The difficulty of this site lay in its mixed chemistry. Much of the surface was helical and greasy, built from valine, leucine and isoleucine side chains with a pair of tyrosines nearby, yet lysines and an aspartate sat among those residues, and polar loop residues lined the edge. A binder therefore had to bury hydrophobic side chains while still satisfying, or at least tolerating, the charges around them. The target was restriction endonuclease subunit S from Bacteria, possibly a single domain of it; in type I restriction systems, this subunit recognizes the DNA sequence. The binder was a 66-residue minibinder. All structures, and the effects of all sequence changes, were computed rather than measured, so whether any of these designs really binds is unknown.

Target sequence: MEERKEYRIGELYNVQNGLSKGGEFFGTGYPFVSFKTVFNNYFLPVSILDLAETSEVDRIKYSVKRGDILITRTSETAEELGMSCVALSDMPNATYNGFCKRLRPCHNDIVLPEYIGYLFRSKAIRSIFNSLSSMTTRASLRNDDLLGIKLSLPTINEQKKVASILRTIDTKIELNRRINDNLKATAA

Starting binder sequence: MSVEELMEEFIELLSEDFGDAEFLIERAKRALEEYRKTGDEKKLRRDLLELRDDLIEFFIEGKEEE

The two are predicted to dock like this:
């Protein structure tokens, strides 16, 4: 049994809303992390194909760095609220969607990004987010509710061990899936 | 990499770092033994995914065995 400590999210992360721009600013410019990308991925892809016209001030304020958790803040259903995507590297010049929140870690000796990506998508944490959405007619994630969520964390060394196994297996499963998809697309 | 090779690596990684996860190691070994007798790759894939989910439950979420 690993010795675990309890933390509130607000003790470990600072929260910020994302960048909102009109539709005419999309399609060209700098990397932009879309709502769909956050919703569909445990971890941020290394290549961000969506683009937005952003200023240097935008890219500083709405930056994406290793350890950042991007979380969907709105949803039409309870099971879609608080879908997380963790950045495993700094993403130069990238910004992120205004329907997402960014949790930026302030204690890198307590949280490992690779571990947190699995934790935030686990059944236990998803259940907490789902219960939060049932408290309102609009599924919207409030900062006080988010920052008050409690996490039970083992030591950073134990986080590295379990995350390494999961990343190794998942990377190989995903590589096999991509190879099969490419072969199918080529045959068509 | 085959599902058999993935399960073998899963067992190796667990054995090196998670000696207290012996119940997962034993389940993985039995799943391999069954596969080697039956050739049922789809079942072995399901077994691997279930073991992965249990690893998350016990070591990410921190739920206790039993």
């Amino acid at each position: 049994m690993e010795e675990r400590k309890e933390y509130r999210i607000g003790e470990l992360y600072n929260v910020q809303n994302g960048l909102s721009k009109g539709g005419e600013f999309f399609g060209t410019g700098y990397p932009f992390v879309s709502f769909k990308t956050v919703f569909n991925n445990y971890f941020l892809p290394v290549s961000i194909l969506d683009l937005a016209e952003t200023s240097e001030v935008d890219r500083i304020k709405y930056s994406v760095k290793r350890g950042d958790i991007l979380i969907t803040r709105t949803s039409e259903t309870a099971e879609e609220l608080g879908m997380s995507c963790v950045a495993l590297s700094d993403m130069p010049n990238a910004t992120y969607n205004g329907f997402c929140k960014r949790l930026r870690p302030c204690h890198n000796d307590i949280v490992l990004p690779e571990y947190i990506g699995y934790l935030f998508r686990s059944k236990a944490i998803r259940s907490i987010f789902n219960s939060l959405s049932s408290m309102t007619t609009r599924a919207s994630l409030r900062n006080d509710d988010l920052l008050g969520i409690k996490l039970s964390l083992p030591t950073i060394n134990e986080q590295k061990k379990v995350a390494s196994i999961l990343r190794t297996i998942d990377t190989k499963i995903e590589l096999n899936r991509r190879i099969n998809d490419n072969l199918k697309a080529t045959a068509a | 990499m085959s599902v058999e090779e993935l399960m073998e690596e899963f067992i190796e990684l667990l054995s090196e770092d998670f000696g207290d996860a012996e119940f997962l190691i034993e389940r993985a070994k039995r799943a391999l033994e069954e596969y080697r007798k039956t050739g049922d790759e789809k079942k072995l894939r399901r077994d691997l995914l279930e073991l992965r989910d249990d690893l998350i439950e016990f070591f990410i979420e921190g739920k206790e065995e039993e």

In the starting model, helix 1 of the binder placed Leu6, Glu9, Phe10 and Leu13 along target residues Ile165, Thr168, Ile169 and Lys172, with Glu9 forming a salt bridge to Lys172. Helix 3 of the binder placed Leu55, Ile56, Phe59 and Ile60 against target residues Val162, Ile165, Leu166, Tyr115, Tyr118 and Leu119. Binder Arg52 paired with target Asp170, and binder Glu61 hydrogen-bonded around target Ser122 to Ala124. This design was the first template. Each round was compared with the template of the moment, which was replaced only when a variant was predicted to be better.

Round 1 concerned D17F, L49F and E64M, which together were predicted to hurt binding to the target. On helix 1, Asp17 had made marginal contact with target Lys161, whereas Phe17 packed against Lys161 and Ile165. On helix 3, Phe49 made fuller contact with Ile173 than Leu49 had. Met64, in the C-terminal loop, touched nothing consistently. The added contacts did not explain the loss, and the template was kept.

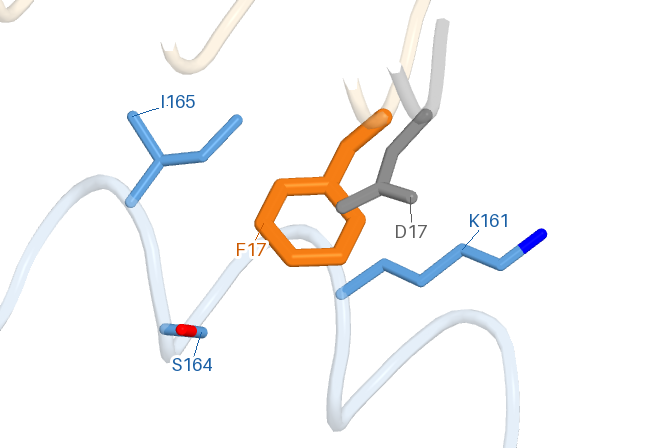
Close-up of D17F, with the old side chain in gray, the new one in orange and target residues Lys161, Ser164 and Ile165 in blue. In every panel, a dashed line is a polar contact in that particular model; only those that persist from model to model count as bonds in the text.

Round 2 tested F59E alone. Against the target, this mutation made for a far worse binder by prediction. Phe59, on helix 3, had packed against target Val162; with Glu59 the complex could no longer be modelled with confidence. A likely reason was that a charged side chain was a poor substitute for a greasy one beside a valine. The template stood.

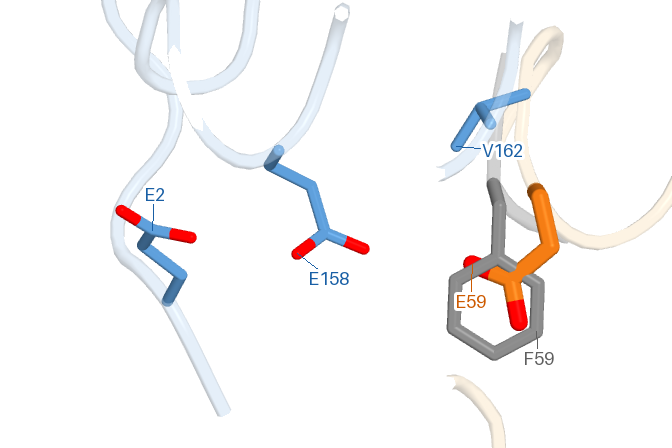
Close-up of F59E with target residues Glu2, Glu158 and Val162.

Round 3 joined L6K and L49Q. Edited this way, the binder was expected to bind less strongly. Leu6, on helix 1, had packed against target Lys172. Lys6 kept that contact, reached Ile173 and hydrogen-bonded to the backbone of Lys172, while Gln49 made only slight contact with Leu175. Elsewhere, binder Leu48 and Arg52 gained packing on Leu175 and Ile169. One plausible cost was placing a positive charge beside the target's own lysine, although the pair was not separated here. The template was unchanged.

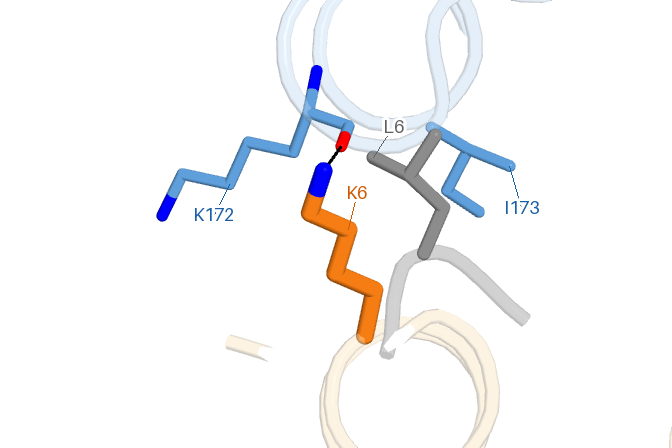
Close-up of L6K, with the old binder laid onto the new pose, and target residues Lys172 and Ile173.

Round 4 brought together F10W and F59E, a pair predicted to hurt binding to the target badly. Phe10, on helix 1, had packed against target Ile165 and Ile169, and Phe59 against Val162. Neither new side chain could be placed reliably. Since F59E had already been far worse alone, this round said little about tryptophan at position 10. The template remained in place.

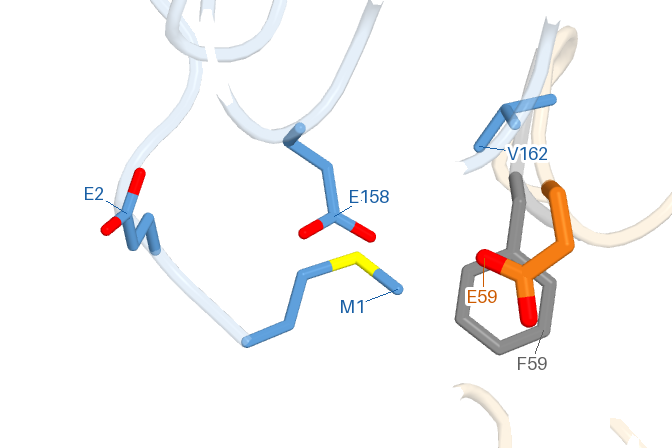
Close-up of F59E, modelled together with F10W, with target residues Met1, Glu2, Glu158 and Val162.

Round 5 combined V3L, L49Q and F59L. Against the target, the trio made for a better binder by prediction, and it became the new template. Val3, near the start of helix 1, had no consistent partner, but Leu3 packed against target Asn176. Leu59 kept Val162 and added Leu166. Gln49 gave up the slight contact with Ile173. The pose shifted: binder Arg45 hydrogen-bonded to Asn176, and Arg52 hydrogen-bonded to Tyr42 and packed on Ile173, while Leu13, Phe18 and Leu55 each lost a contact. The extra hydrophobic contact from Leu59 may have contributed, but the three mutations were not separated.

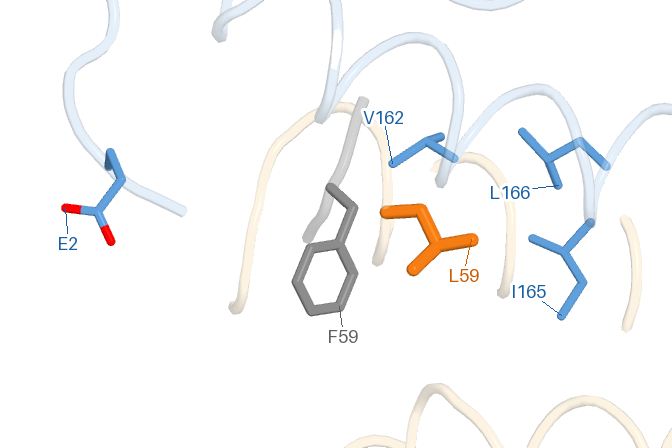
Close-up of F59L with target residues Glu2, Val162, Ile165 and Leu166.

Round 6 paired E9F with K37R. Edited this way, the binder was predicted to bind more strongly, and both changes were carried forward. Glu9, on helix 1, had held a salt bridge to target Lys172. Phe9 gave that up but still packed on Lys172 and added Thr168. Position 37, on helix 2, had no consistent target contact before or after. Binder Met1 and Leu13 also gained contacts, with Lys172 and Ile169. The larger nonpolar surface at position 9 may have outweighed the lost charge pair, though K37R was never tested apart from it.

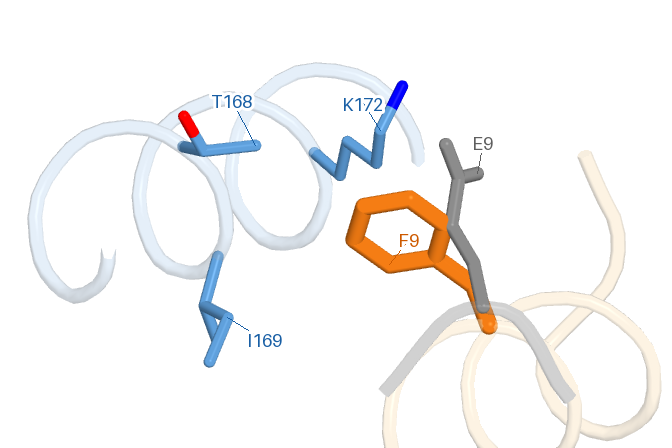
Close-up of E9F with target residues Thr168, Ile169 and Lys172.

Round 7 concerned L6Q and E57Q, which together were predicted to hurt binding to the target severely. Leu6 had packed on target Lys172 and Ile173; Gln6 kept only Ile173. On helix 3, Glu57 had packed on Ser122 and Lys123 and hydrogen-bonded to the backbone of Lys123; Gln57 kept that hydrogen bond but lost Ser122. Contacts from binder Met1, Leu13 and Arg45 also disappeared, despite gains at Ile60 and Glu61. Losing hydrophobic surface at position 6 and negative charge near Lys123 were both possible causes. The template did not change.

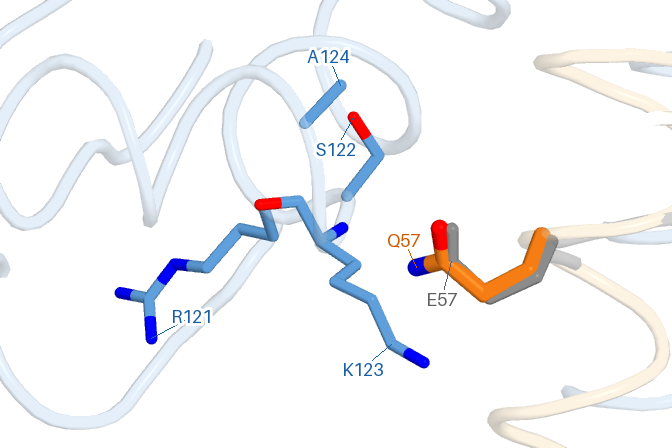
Close-up of E57Q with target residues Arg121, Ser122, Lys123 and Ala124.

Round 8 joined L3V and R52H. Against the target, this pair made for a far worse binder by prediction. Val3 lost the packing that Leu3 had made on target Asn176. On helix 3, Arg52 had formed a salt bridge with Asp170, hydrogen-bonded to Tyr42 and packed on Tyr42 and Ile173; His52 kept only a hydrogen bond to Asp170 and packed on Leu175 instead. The shorter, less reliably charged histidine probably replaced arginine poorly, but the round could not apportion the loss. The template was retained.

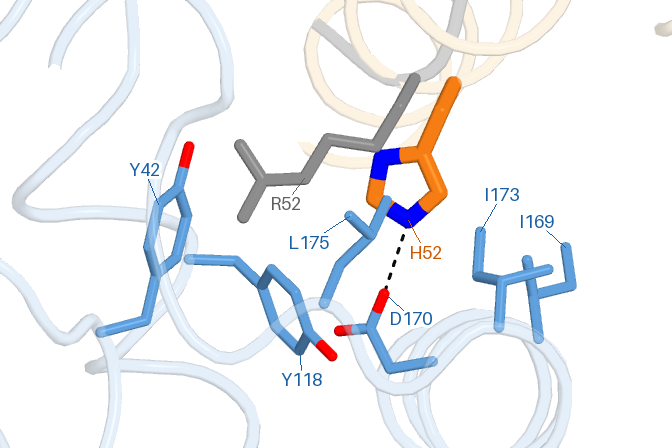
Close-up of R52H with target residues Tyr42, Tyr118, Ile169, Asp170, Ile173 and Leu175.

Round 9 returned to L6K, now alone. Edited this way, the binder was expected to bind less strongly. Leu6 had packed on target Lys172 and Ile173. Lys6 kept Ile173 and hydrogen-bonded to its backbone, but no longer packed on Lys172. Binder Met1 and Arg45 lost their contacts with Lys172 and Asn176. Repulsion between like charges was a reasonable explanation, and one hydrogen bond apparently did not compensate. The template stayed.

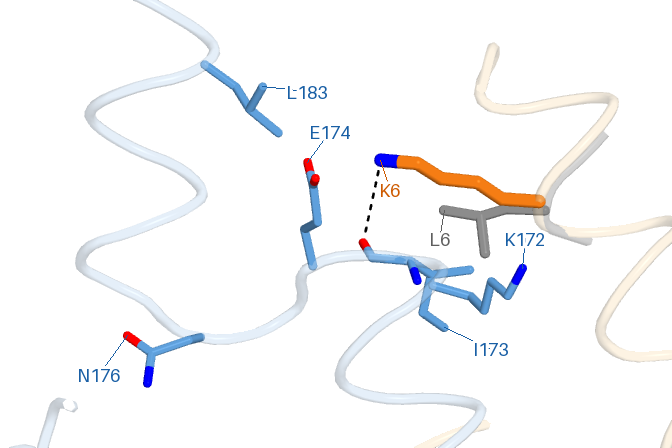
Close-up of L6K with target residues Lys172, Ile173, Glu174, Asn176 and Leu183.

Round 10 tested L59I, which was predicted to hurt binding to the target greatly. Leu59 had packed on target Val162 and Leu166, whereas Ile59 kept only Val162. The two side chains are equally greasy and equal in size, so the difference probably lay in shape. The template was kept.

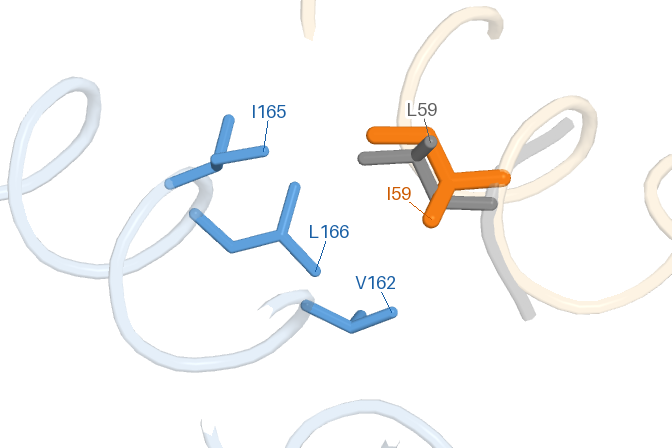
Close-up of L59I with target residues Val162, Ile165 and Leu166.

Round 11 combined F18M and L55Q. Against the target, the pair made for a far worse binder by prediction. Met18, in the loop after helix 1, still packed on target Ile165, as Phe18 had, and Gln55, on helix 3, still packed on Leu166, as Leu55 had. Binder Leu59 even gained Ile165. The contacts therefore did not account for the drop, though a polar glutamine against a leucine was a plausible weakness. The template stood.

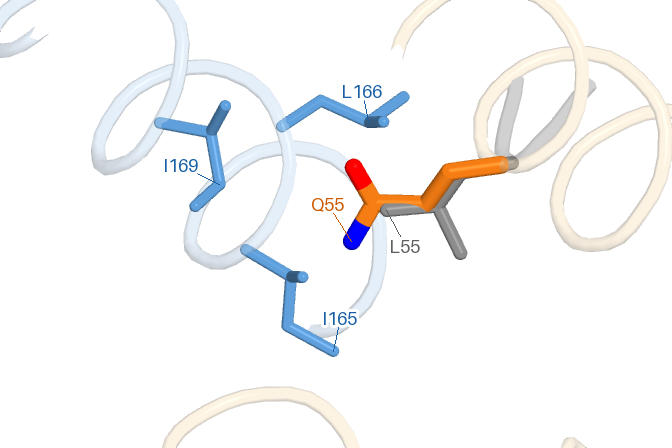
Close-up of L55Q with target residues Ile165, Leu166 and Ile169.

Round 12 tested L59F, restoring the starting residue in the newer background. Edited this way, the binder was predicted to bind far less strongly. Phe59 packed on target Val162 and Ile165 but lost Leu166. Nearby, binder Leu55 also lost Leu166, and Glu57 lost its contacts with Ser122 and the backbone of Lys123, while Ile60 and Glu61 gained some. The bulkier ring probably fitted this spot less well than leucine. The template was unchanged.

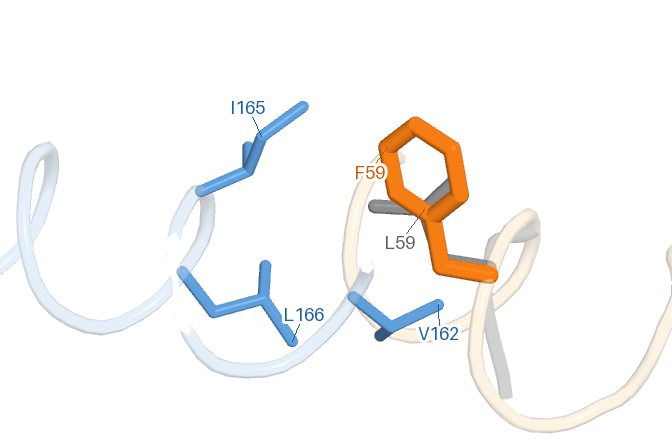
Close-up of L59F with target residues Val162, Ile165 and Leu166.

Round 13 brought together L6E, F9L and L55F, which were predicted to hurt binding to the target badly. Glu6 packed on target Ile173 but not Lys172, and Leu9 kept Lys172 but lost Thr168. Phe55 gained Ile165 and Ile169 alongside Leu166. The pose shifted, and binder Leu13, Arg45 and Leu48 each lost a contact. Replacing greasy Leu6 with a charged residue was one likely cost, but the three changes could not be untangled. The template remained.

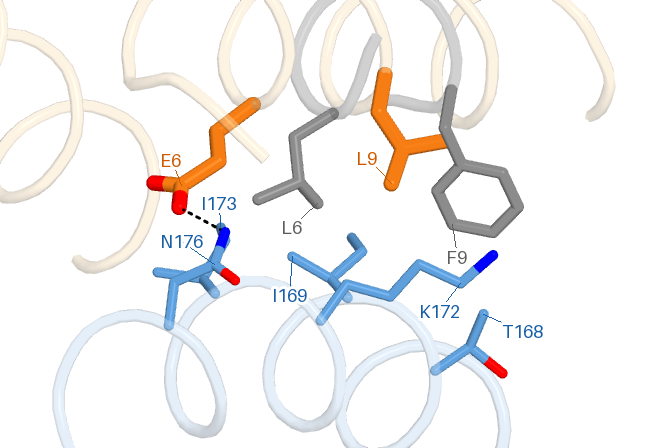
Close-up of L6E and F9L with target residues Thr168, Ile169, Lys172, Ile173 and Asn176.

Round 14 joined F9L, L13V and D17A, all on helix 1. Against the target, the trio made for a far worse binder by prediction. Leu9 again kept Lys172 and lost Thr168. Leu13 had packed on target Ile165 and Ile169, and the smaller Val13 only grazed them. Position 17 made slight contact with Ile165 either way. Reduced hydrophobic surface at positions 9 and 13 was the likeliest cause, with the shares unresolved. The template held.

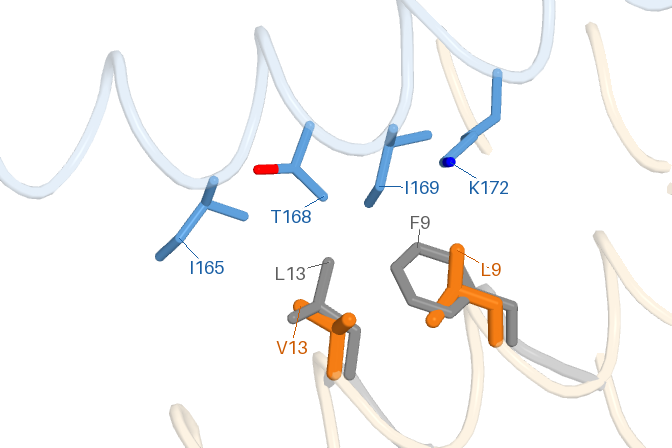
Close-up of F9L and L13V with target residues Ile165, Thr168, Ile169 and Lys172.

Round 15 tested F18A. Edited this way, the binder was predicted to bind more strongly, and it became the template. Phe18 had packed on target Ile165, which Ala18 barely reached. Binder Leu59 took up contact with Ile165, while Leu13 exchanged Ile165 for Thr168. The smaller side chain may have let its neighbors settle better against the target.

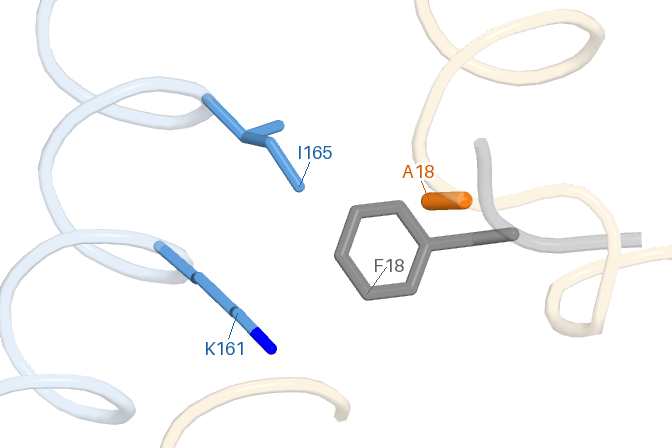
Close-up of F18A with target residues Lys161 and Ile165.

Round 16 tested I60N, which was predicted to hurt binding to the target severely. Ile60, on helix 3, had packed on target Tyr115, Tyr118, Leu119 and Leu166. With Asn60, no reliable arrangement of the complex emerged. A polar side chain was probably unsuited to such a greasy, aromatic setting. The template was retained.

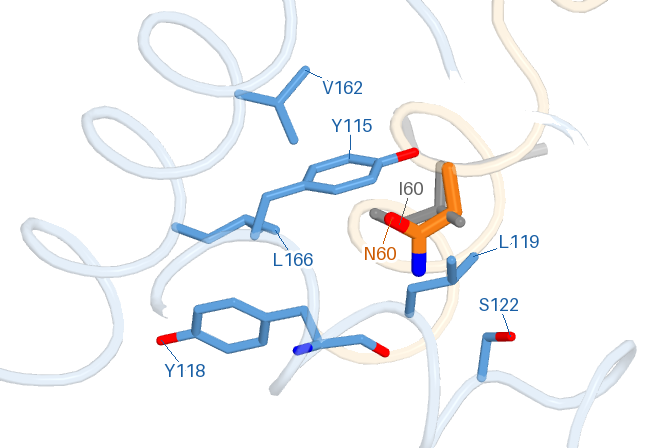
Close-up of I60N with target residues Tyr115, Tyr118, Leu119, Ser122, Val162 and Leu166.

The best design overall was thus the template from round 15, which carried V3L, E9F, F18A, K37R, L49Q and F59L. It was predicted to bind far better than the starting design, with a confidently modelled interface.

Final binder sequence: MSLEELMEFFIELLSEDAGDAEFLIERAKRALEEYRRTGDEKKLRRDLQELRDDLIEFLIEGKEEE

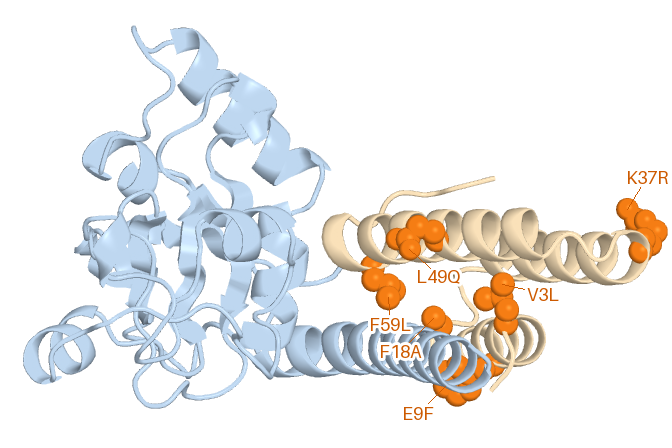
The whole final complex, with the target in pale blue, the binder in pale orange and the side chains that differ from the start shown as orange spheres.

Taken together, the predictions favored a greasy core on helix 3 of the binder. Position 59 gave the clearest lesson: leucine, which reached both Val162 and Leu166 of the target, was preferred, and phenylalanine, isoleucine and glutamate were each far worse when tested alone. Position 60 called for a large hydrophobic side chain among Tyr115, Tyr118, Leu119 and Leu166, and asparagine there was to be avoided. On helix 1, position 6 favored leucine beside Lys172 and Ile173. Lysine was worse there on its own; glutamine and glutamate appeared only in losing combinations. Position 18 favored small alanine over phenylalanine.

Other preferences were more tentative. Phenylalanine at position 9 arrived with K37R, and leucine there failed twice in company, so a broad aromatic side chain over Thr168 and Lys172 seemed preferable to a salt bridge. Leucine at positions 3, 13 and 55, arginine at 52 facing Asp170, and glutamate at 57 near Lys123 were all supported only by grouped changes. Position 49 gave no clear verdict, since glutamine appeared in both a better and a worse set. Overall, the predictions favored well-shaped hydrophobic side chains over the target's greasy helical surface, with charge kept for the places where an opposite charge was waiting. They disfavored polar or charged residues in the core, and bulk added merely to gain contacts.